# Substitutions in a minibinder against a PemK/MazF family toxin

The target is an archaeal PemK/MazF family toxin from a type II toxin-antitoxin system.

Target sequence: MIIMSKPKFVEGDIVYCHLPKKEKAEFMENKLSLLLIKRSYGNFNVCRITKKLWKGVLTFKITNEDLEEGKLKAIPSYVVLEDIFTVNERRFSKRKKGKLKENVLDKIKEEIRKSIV

Starting binder sequence: SRAEFDREIQRVVDEIARMKARGVSDLDVFIFVVREANRIAAKLGYSVSYIRRRVRREYRRYRARQ

Folding the sequences together gives this model.
Amino acid sequence: MIIMSKPKFVEGDIVYCHLPKKEKAEFMENKLSLLLIKRSYGNFNVCRITKKLWKGVLTFKITNEDLEEGKLKAIPSYVVLEDIFTVNERRFSKRKKGKLKENVLDKIKEEIRKSIV
Amino acid sequence: SRAEFDREIQRVVDEIARMKARGVSDLDVFIFVVREANRIAAKLGYSVSYIRRRVRREYRRYRARQ
Repeated sequence: MIIMSKPKFVEGDIVYCHLPKKEKAEFMENKLSLLLIKRSYGNFNVCRITKKLWKGVLTFKITNEDLEEGKLKAIPSYVVLEDIFTVNERRFSKRKKGKLKENVLDKIKEEIRKSIV
Repeated sequence: SRAEFDREIQRVVDEIARMKARGVSDLDVFIFVVREANRIAAKLGYSVSYIRRRVRREYRRYRARQ
């Protein structure tokens, strides 16, 4: 049997994973996270997704219209762009919880590019 | 101290300029800036958002002089 190797996780997927807390040797457990950039060896740069809007923090607002798959429990939700983690895919939930539409992921990346300038 | 903070900001701005000169993508530059802002915040007690805004402001000033 020839099995075409499909990547289990891709950019734009939404998963749960544990994220390290920078102030303590602990993790923020089971946080909804966006897979922003795929790196080598199954690593991803990820951003957490929160229902809270933090004043002055660079975020990107999403609603269910922005998803290709899945549903957000909190509408709207915010992708927090000012805190980026590197997380290996083995630490993700077994199944993805959603996926952004490709054009929405592109908009997030463009927002990031504009924020430097 | 403020002097230490200003030195950290300038160091980040200088590295952004070098990264862009090497053709580093804007996404990778942003990740670098966010990570440096988090490191500086942990070290010196300023907020990440404030640090990122200072870096952006000083980088824009650098750009304006080019």

All structures and changes in binding described here are computed predictions, unconfirmed by measurement.

## Where helices 2 and 3 meet the target

The first variant combines L27A and S49T. Binder L27, in helix 2, rests against target I37, K109 and I112, while binder S49, in helix 3, hydrogen-bonds to target E82 and the backbone of G56. The double change is predicted to hurt binding severely. A27 only grazes target I37, T49 keeps the bond to E82 but not to G56, and binder N38 loses its bond to the target E82 backbone. Either substitution could be responsible. The starting design remains the template, the best design so far, on which each variant is built.

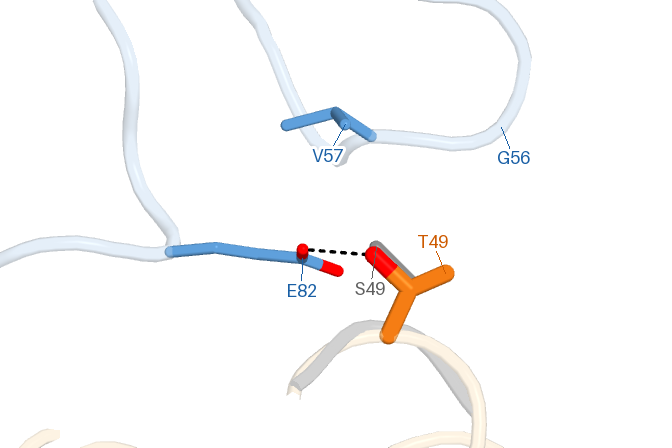
Binder S49T beside target G56, V57 and E82, with the old side chain in gray, the new one in orange and target residues in blue. In every panel, a dashed line is a polar contact in that particular model; some don't hold up in repeat predictions, and the text doesn't count them.

I31Y replaces a helix 2 isoleucine that lies against target N45 and I84. This variant is expected to engage the target far less strongly than the template does. No reliable bound arrangement emerges, so its contacts are unknown; the tyrosine ring may be too large for the space.

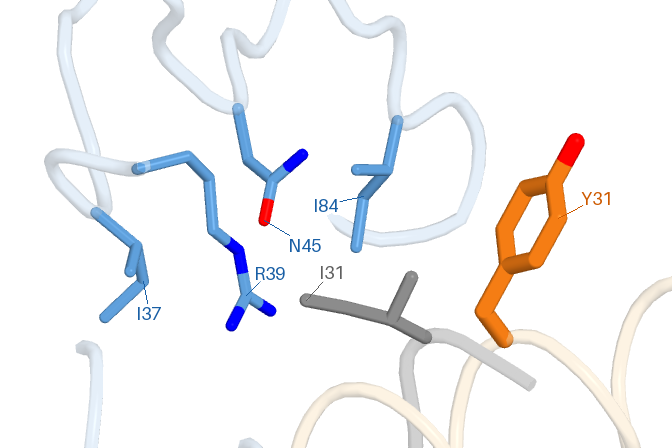
Binder I31Y with target I37, R39, N45 and I84.

D26N and R56K alter binder residues that touch target R113 and I116, and target V117, respectively. In the model, the pair appears to have essentially no effect on binding. Both new side chains keep the old partners, while binder Y59 gains contact with target V117 and binder I31 parts from target N45. Neither the charge of D26 nor the guanidinium group of R56 seems essential. The template is unchanged.

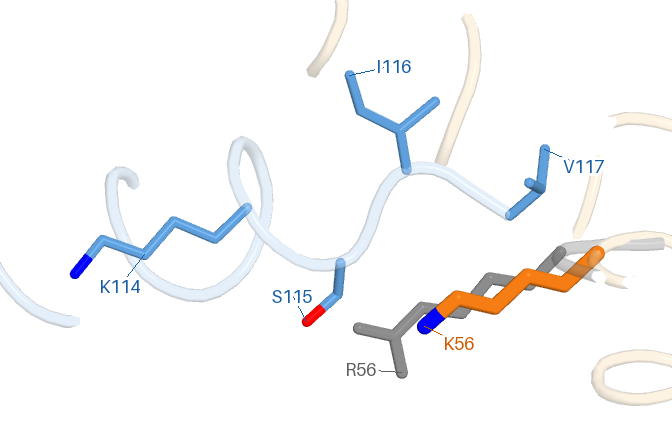
Binder R56K alongside target K114 through V117.

S49N puts an amide in place of the binder hydroxyl that bonds to target G56 and E82. The change is computed to hurt binding and is set aside. N49 makes only glancing contact with those residues, and binder N38 loses its hydrogen bond to target K22. Asparagine is polar too, but its greater length probably misplaces its bonding groups.

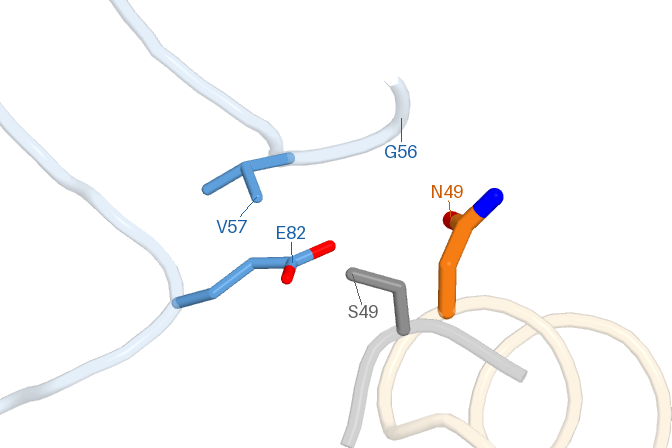
Binder S49N near target G56, V57 and E82.

The next variant pairs D26E with R52A. Binder D26 touches target R113 and I116, and binder R52 lies across target L58 and E82, forming a salt bridge with the latter. The variant is predicted to engage the target much more weakly than the template does. It cannot be placed on the target with confidence. Losing the arginine's packing and polar contact is a plausible cause, although D26E may contribute.

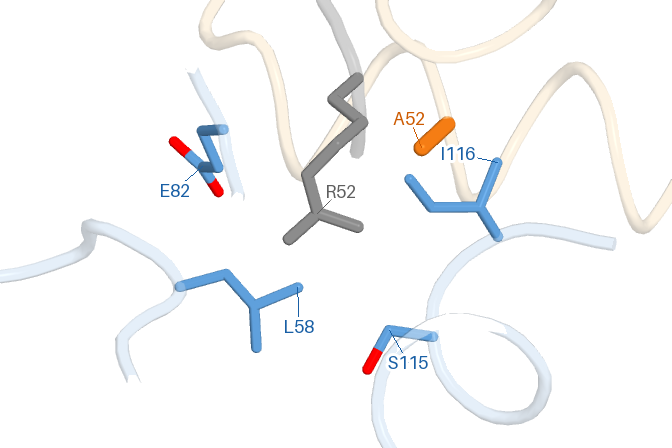
Binder R52A with target L58, E82, S115 and I116.

## The hydrophobic surface around target I112 and I116

L27V and F30K both fall in helix 2. Binder L27 contacts target I37, K109 and I112, and binder F30 sits among target L58, L81, I84, I112 and I116. Together the substitutions appear to impair predicted binding greatly. The modelled complex is too uncertain to read, but burying a charged lysine among hydrocarbon side chains is usually costly, and the shorter valine may add to the loss.

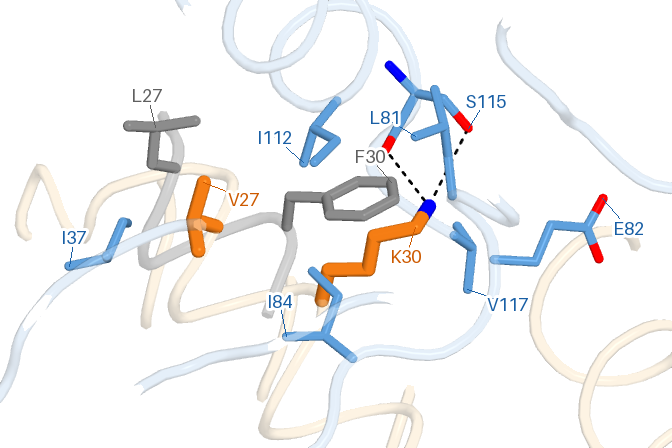
Binder F30K and L27V with target I37, L81, I84 and I112.

R56F exchanges a helix 3 arginine, which leans on target V117, for an aromatic ring. The change is predicted to help binding. F56 settles against target I116 instead. Binder R35 gains a hydrogen bond to the target I84 backbone, while binder D26 and V29 lose contact with target R113 and I116, respectively. Since lysine here, alongside D26N, makes little difference, the gain likely comes from matching a nonpolar ring to a nonpolar surface. This variant becomes the template.

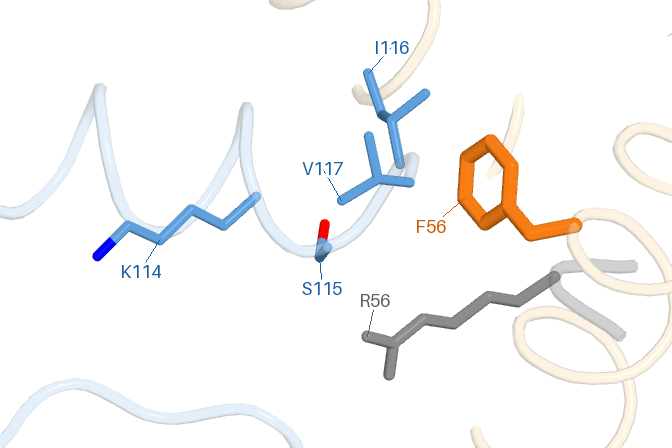
Binder R56F beside target S115, I116 and V117.

D28Y and F30V replace the binder aspartate that forms a salt bridge with target R39 and the ring that sits in the target's hydrophobic cluster. The variant is computed to engage the target far less strongly than the new template does. Y28 lies against target I37 and R39 without the charge pairing, and V30 reaches only target I112 and I116. Binder R35, N38 and R60 also lose hydrogen bonds to the target backbone. The missing salt bridge and an underfilled pocket could both matter.

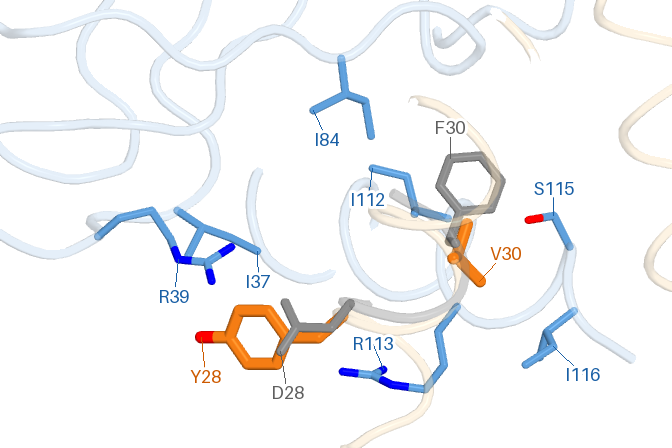
Binder F30V and D28Y with target I37, R39, I84, I112 and I116.

## The loops bearing target K22 and E82

V48Y enlarges a helix 3 residue that only brushes target E82. It appears to impair modelled binding sharply. Y48 lies against target E82 and bonds to its backbone, but binder R35, N38 and S49 lose their bonds to the backbones of target I84, E82 and G56, respectively. Although some packing is gained elsewhere, the bulky ring seems to displace interactions worth more than those it adds.

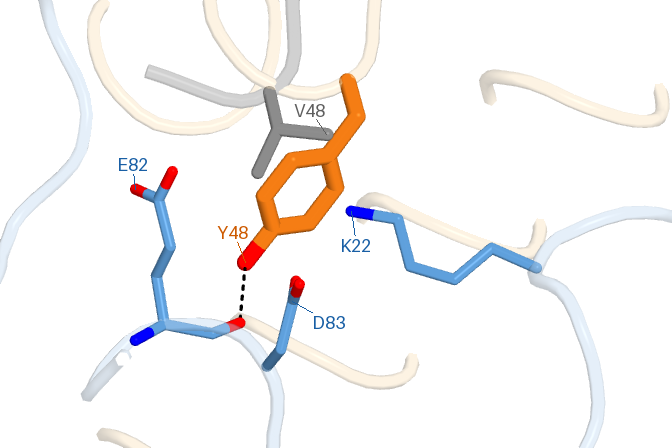
Binder V48Y near target K22, E82 and D83.

R35N and R52W replace two binder arginines. R35 hydrogen-bonds to target T86 and the I84 backbone, while R52 covers target L58 and pairs with E82. The combined change is expected to help binding. N35 now bonds to target K22. W52 keeps contact with target L58 and E82, hydrogen-bonds to E82 and extends to S115, and binder R53 takes over the salt bridge. The indole may suit this site by offering both a broad surface and a hydrogen-bond donor, but neither substitution is tested alone. Both enter the template.

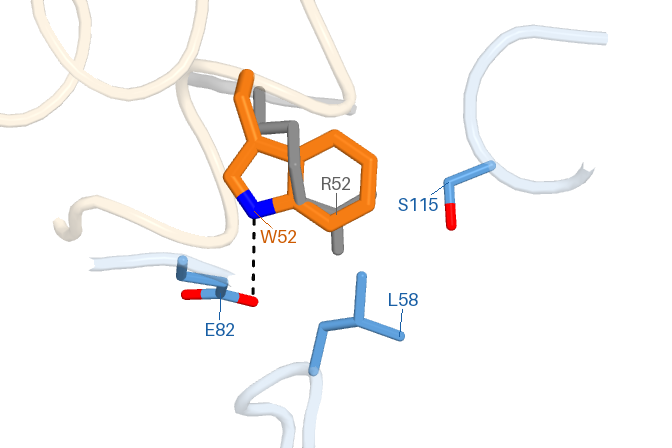
Binder R52W with target L58, E82 and S115.

D6E and N38H come next. Binder D6, in helix 1, has no lasting contact with the target, whereas binder N38 touches target K22 and bonds to the E82 backbone. The variant is predicted to engage the target more strongly than the template does. H38 preserves those contacts and adds packing and a hydrogen bond with target D83. Binder F30 picks up target L81 and E82, and binder R39 meets target E23, though the salt bridge from binder R53 disappears. Because E6 also lacks a steady partner, histidine is the likelier contributor, but its effect is not isolated. Both are carried forward.

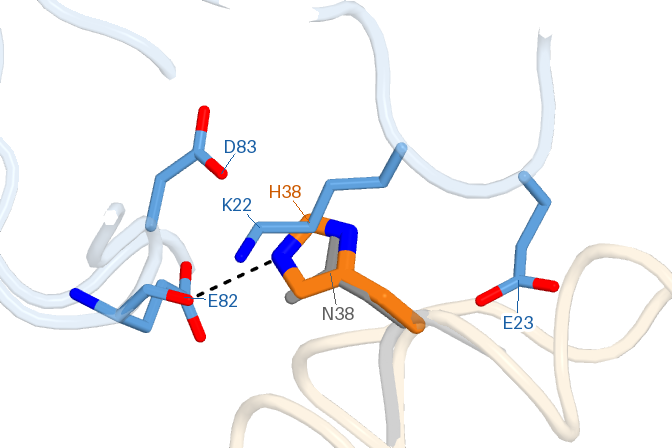
Binder N38H among target K22, E23, E82 and D83.

## The pocket at target L81 and the loop at G56

D26F and F30Y alter a binder aspartate that touches target I116 and the ring surrounded by target L58, L81, E82, I84, I112 and I116. The pair appears to impair computed binding severely. F26 moves to target K109, I112 and R113. Y30 bonds to the target L81 backbone and reaches L36, but leaves L58, E82 and I116, and binder S49 loses its bond to target G56. The new hydrogen bond may not repay the cost of burying a hydroxyl, and F26 may also disturb the fit.

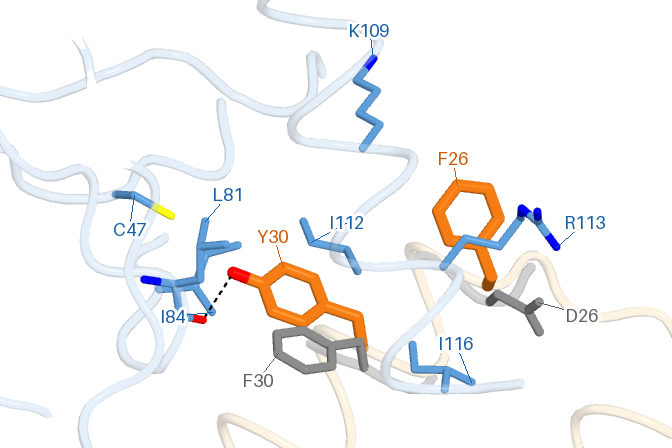
Binder F30Y and D26F with target L81, I84, K109, I112, R113 and I116.

S49V removes the binder hydroxyl that bonds to target E82 and the G56 backbone. The change is predicted to hurt binding badly. No dependable complex results, but valine's branched, nonpolar side chain cannot form those bonds and probably crowds the loop.

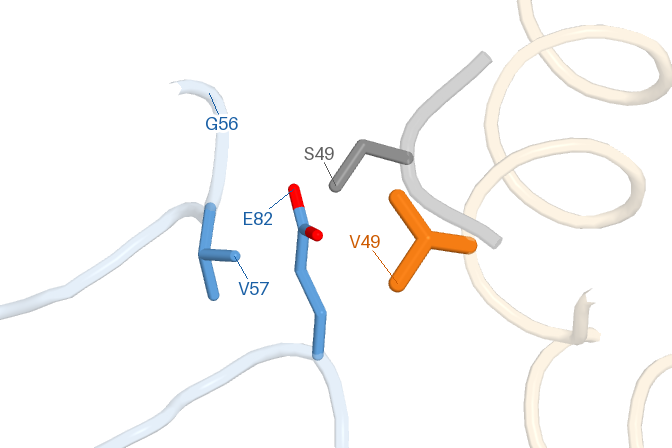
Binder S49V beside target G56, V57 and E82.

F30Y and S49Y place tyrosines at the binder's pocket-filling position and at the serine that bridges target G56 and E82. This variant is expected to engage the target much less strongly than the template does. Y30 again bonds to the target L81 backbone while losing L58 and E82. Y49 merely rests on target G56, and binder R53 loses its own bond to that residue's backbone. A hydroxyl at the end of a large ring apparently cannot stand in for serine's, though the two substitutions' effects cannot be separated.

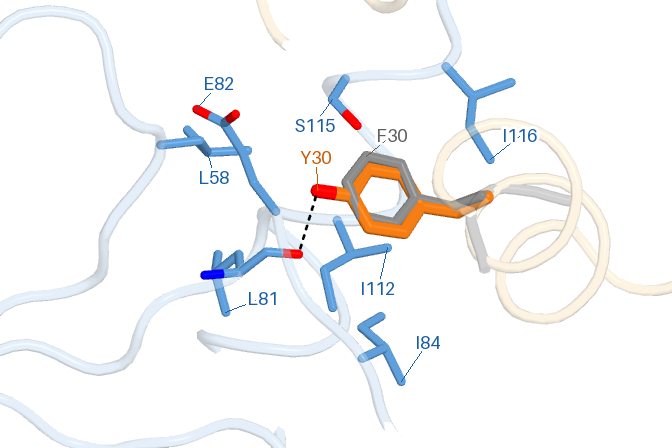
Binder F30Y amid target L58, L81, E82, I84, I112 and I116.

L27A and F30M shorten the binder leucine that meets target I37, K109 and I112 and swap the pocket-filling ring for a flexible chain. They appear to impair predicted binding greatly. The binder's placement is too uncertain to assign contacts. Both new residues are nonpolar, which suggests that this surface needs the proper volume and shape as well as hydrophobicity.

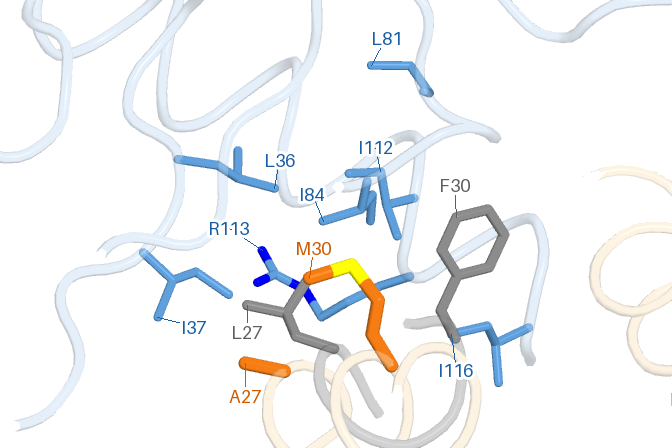
Binder F30M and L27A with target I37, L81, I84, I112 and I116.

## The edges of helix 3

Y59I changes a binder tyrosine that has no persistent target contact in the template. The change is computed to hurt binding and is not kept. I59 has no such contact either, so the contacts do not explain the result.

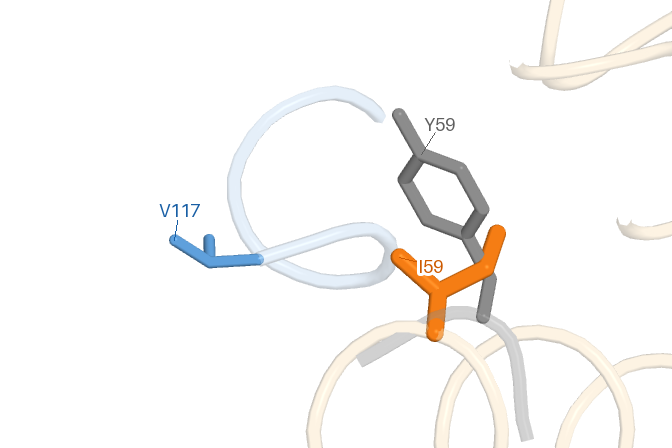
Binder Y59I near target V117.

V48I adds a carbon to the binder valine that skims target E82. The variant is predicted to engage the target about as strongly as the template does. I48 remains at the fringe of target E82, and binder F30 loses contact with that residue. The position seems to tolerate a small increase in size, unlike the jump to tyrosine. The template keeps valine.

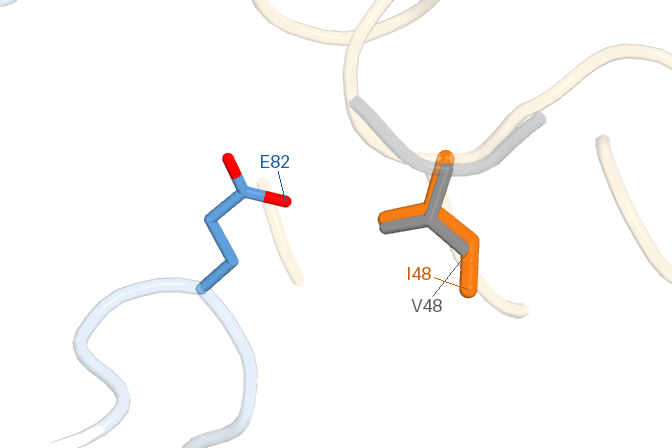
Binder V48I next to target E82.

## The interface as a whole

The best design carries D6E, R35N, N38H, R52W and R56F. It is predicted to bind far better than the starting design, and its interface is modelled with confidence.

Final binder sequence: SRAEFEREIQRVVDEIARMKARGVSDLDVFIFVVNEAHRIAAKLGYSVSYIWRRVFREYRRYRARQ

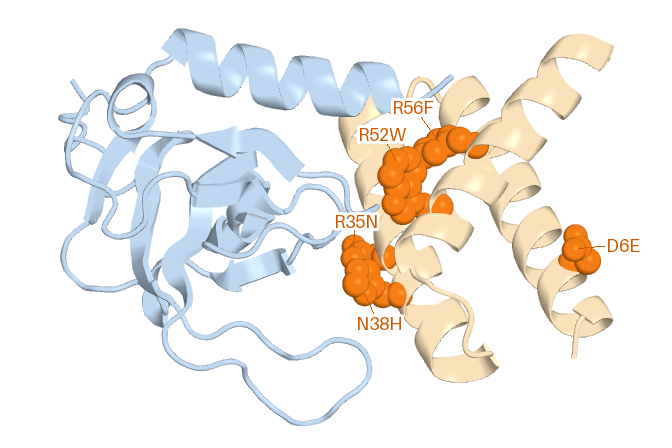
The final complex, with the target in pale blue, the binder in pale orange and side chains that differ from the start as orange spheres.

The predictions favor a closely fitted hydrophobic core on binder helix 2: phenylalanine at 30 in the pocket lined by target L58, L81, I84, I112 and I116, flanked by leucine at 27 and isoleucine at 31. On helix 3, they favor phenylalanine at 56 against target I116, and tryptophan at 52 over target L58 and E82, the latter tested only with N35.

Around this core, the favored binder has well-placed polar groups: a small serine at 49 for target G56 and E82, histidine at 38 for target E82 and D83, asparagine at 35 for target K22, and aspartate at 28 opposite target R39. Of these, only the serine is supported by single substitutions.

The predictions argue against replacing that serine, putting tyrosine at binder position 31 or 48, or putting isoleucine at 59. Every variant that shrinks binder L27 or replaces F30 also fares poorly, although each carries a second substitution. Added bulk is favored where it extends the interface while leaving the core packing and the serine's hydrogen bonds largely intact.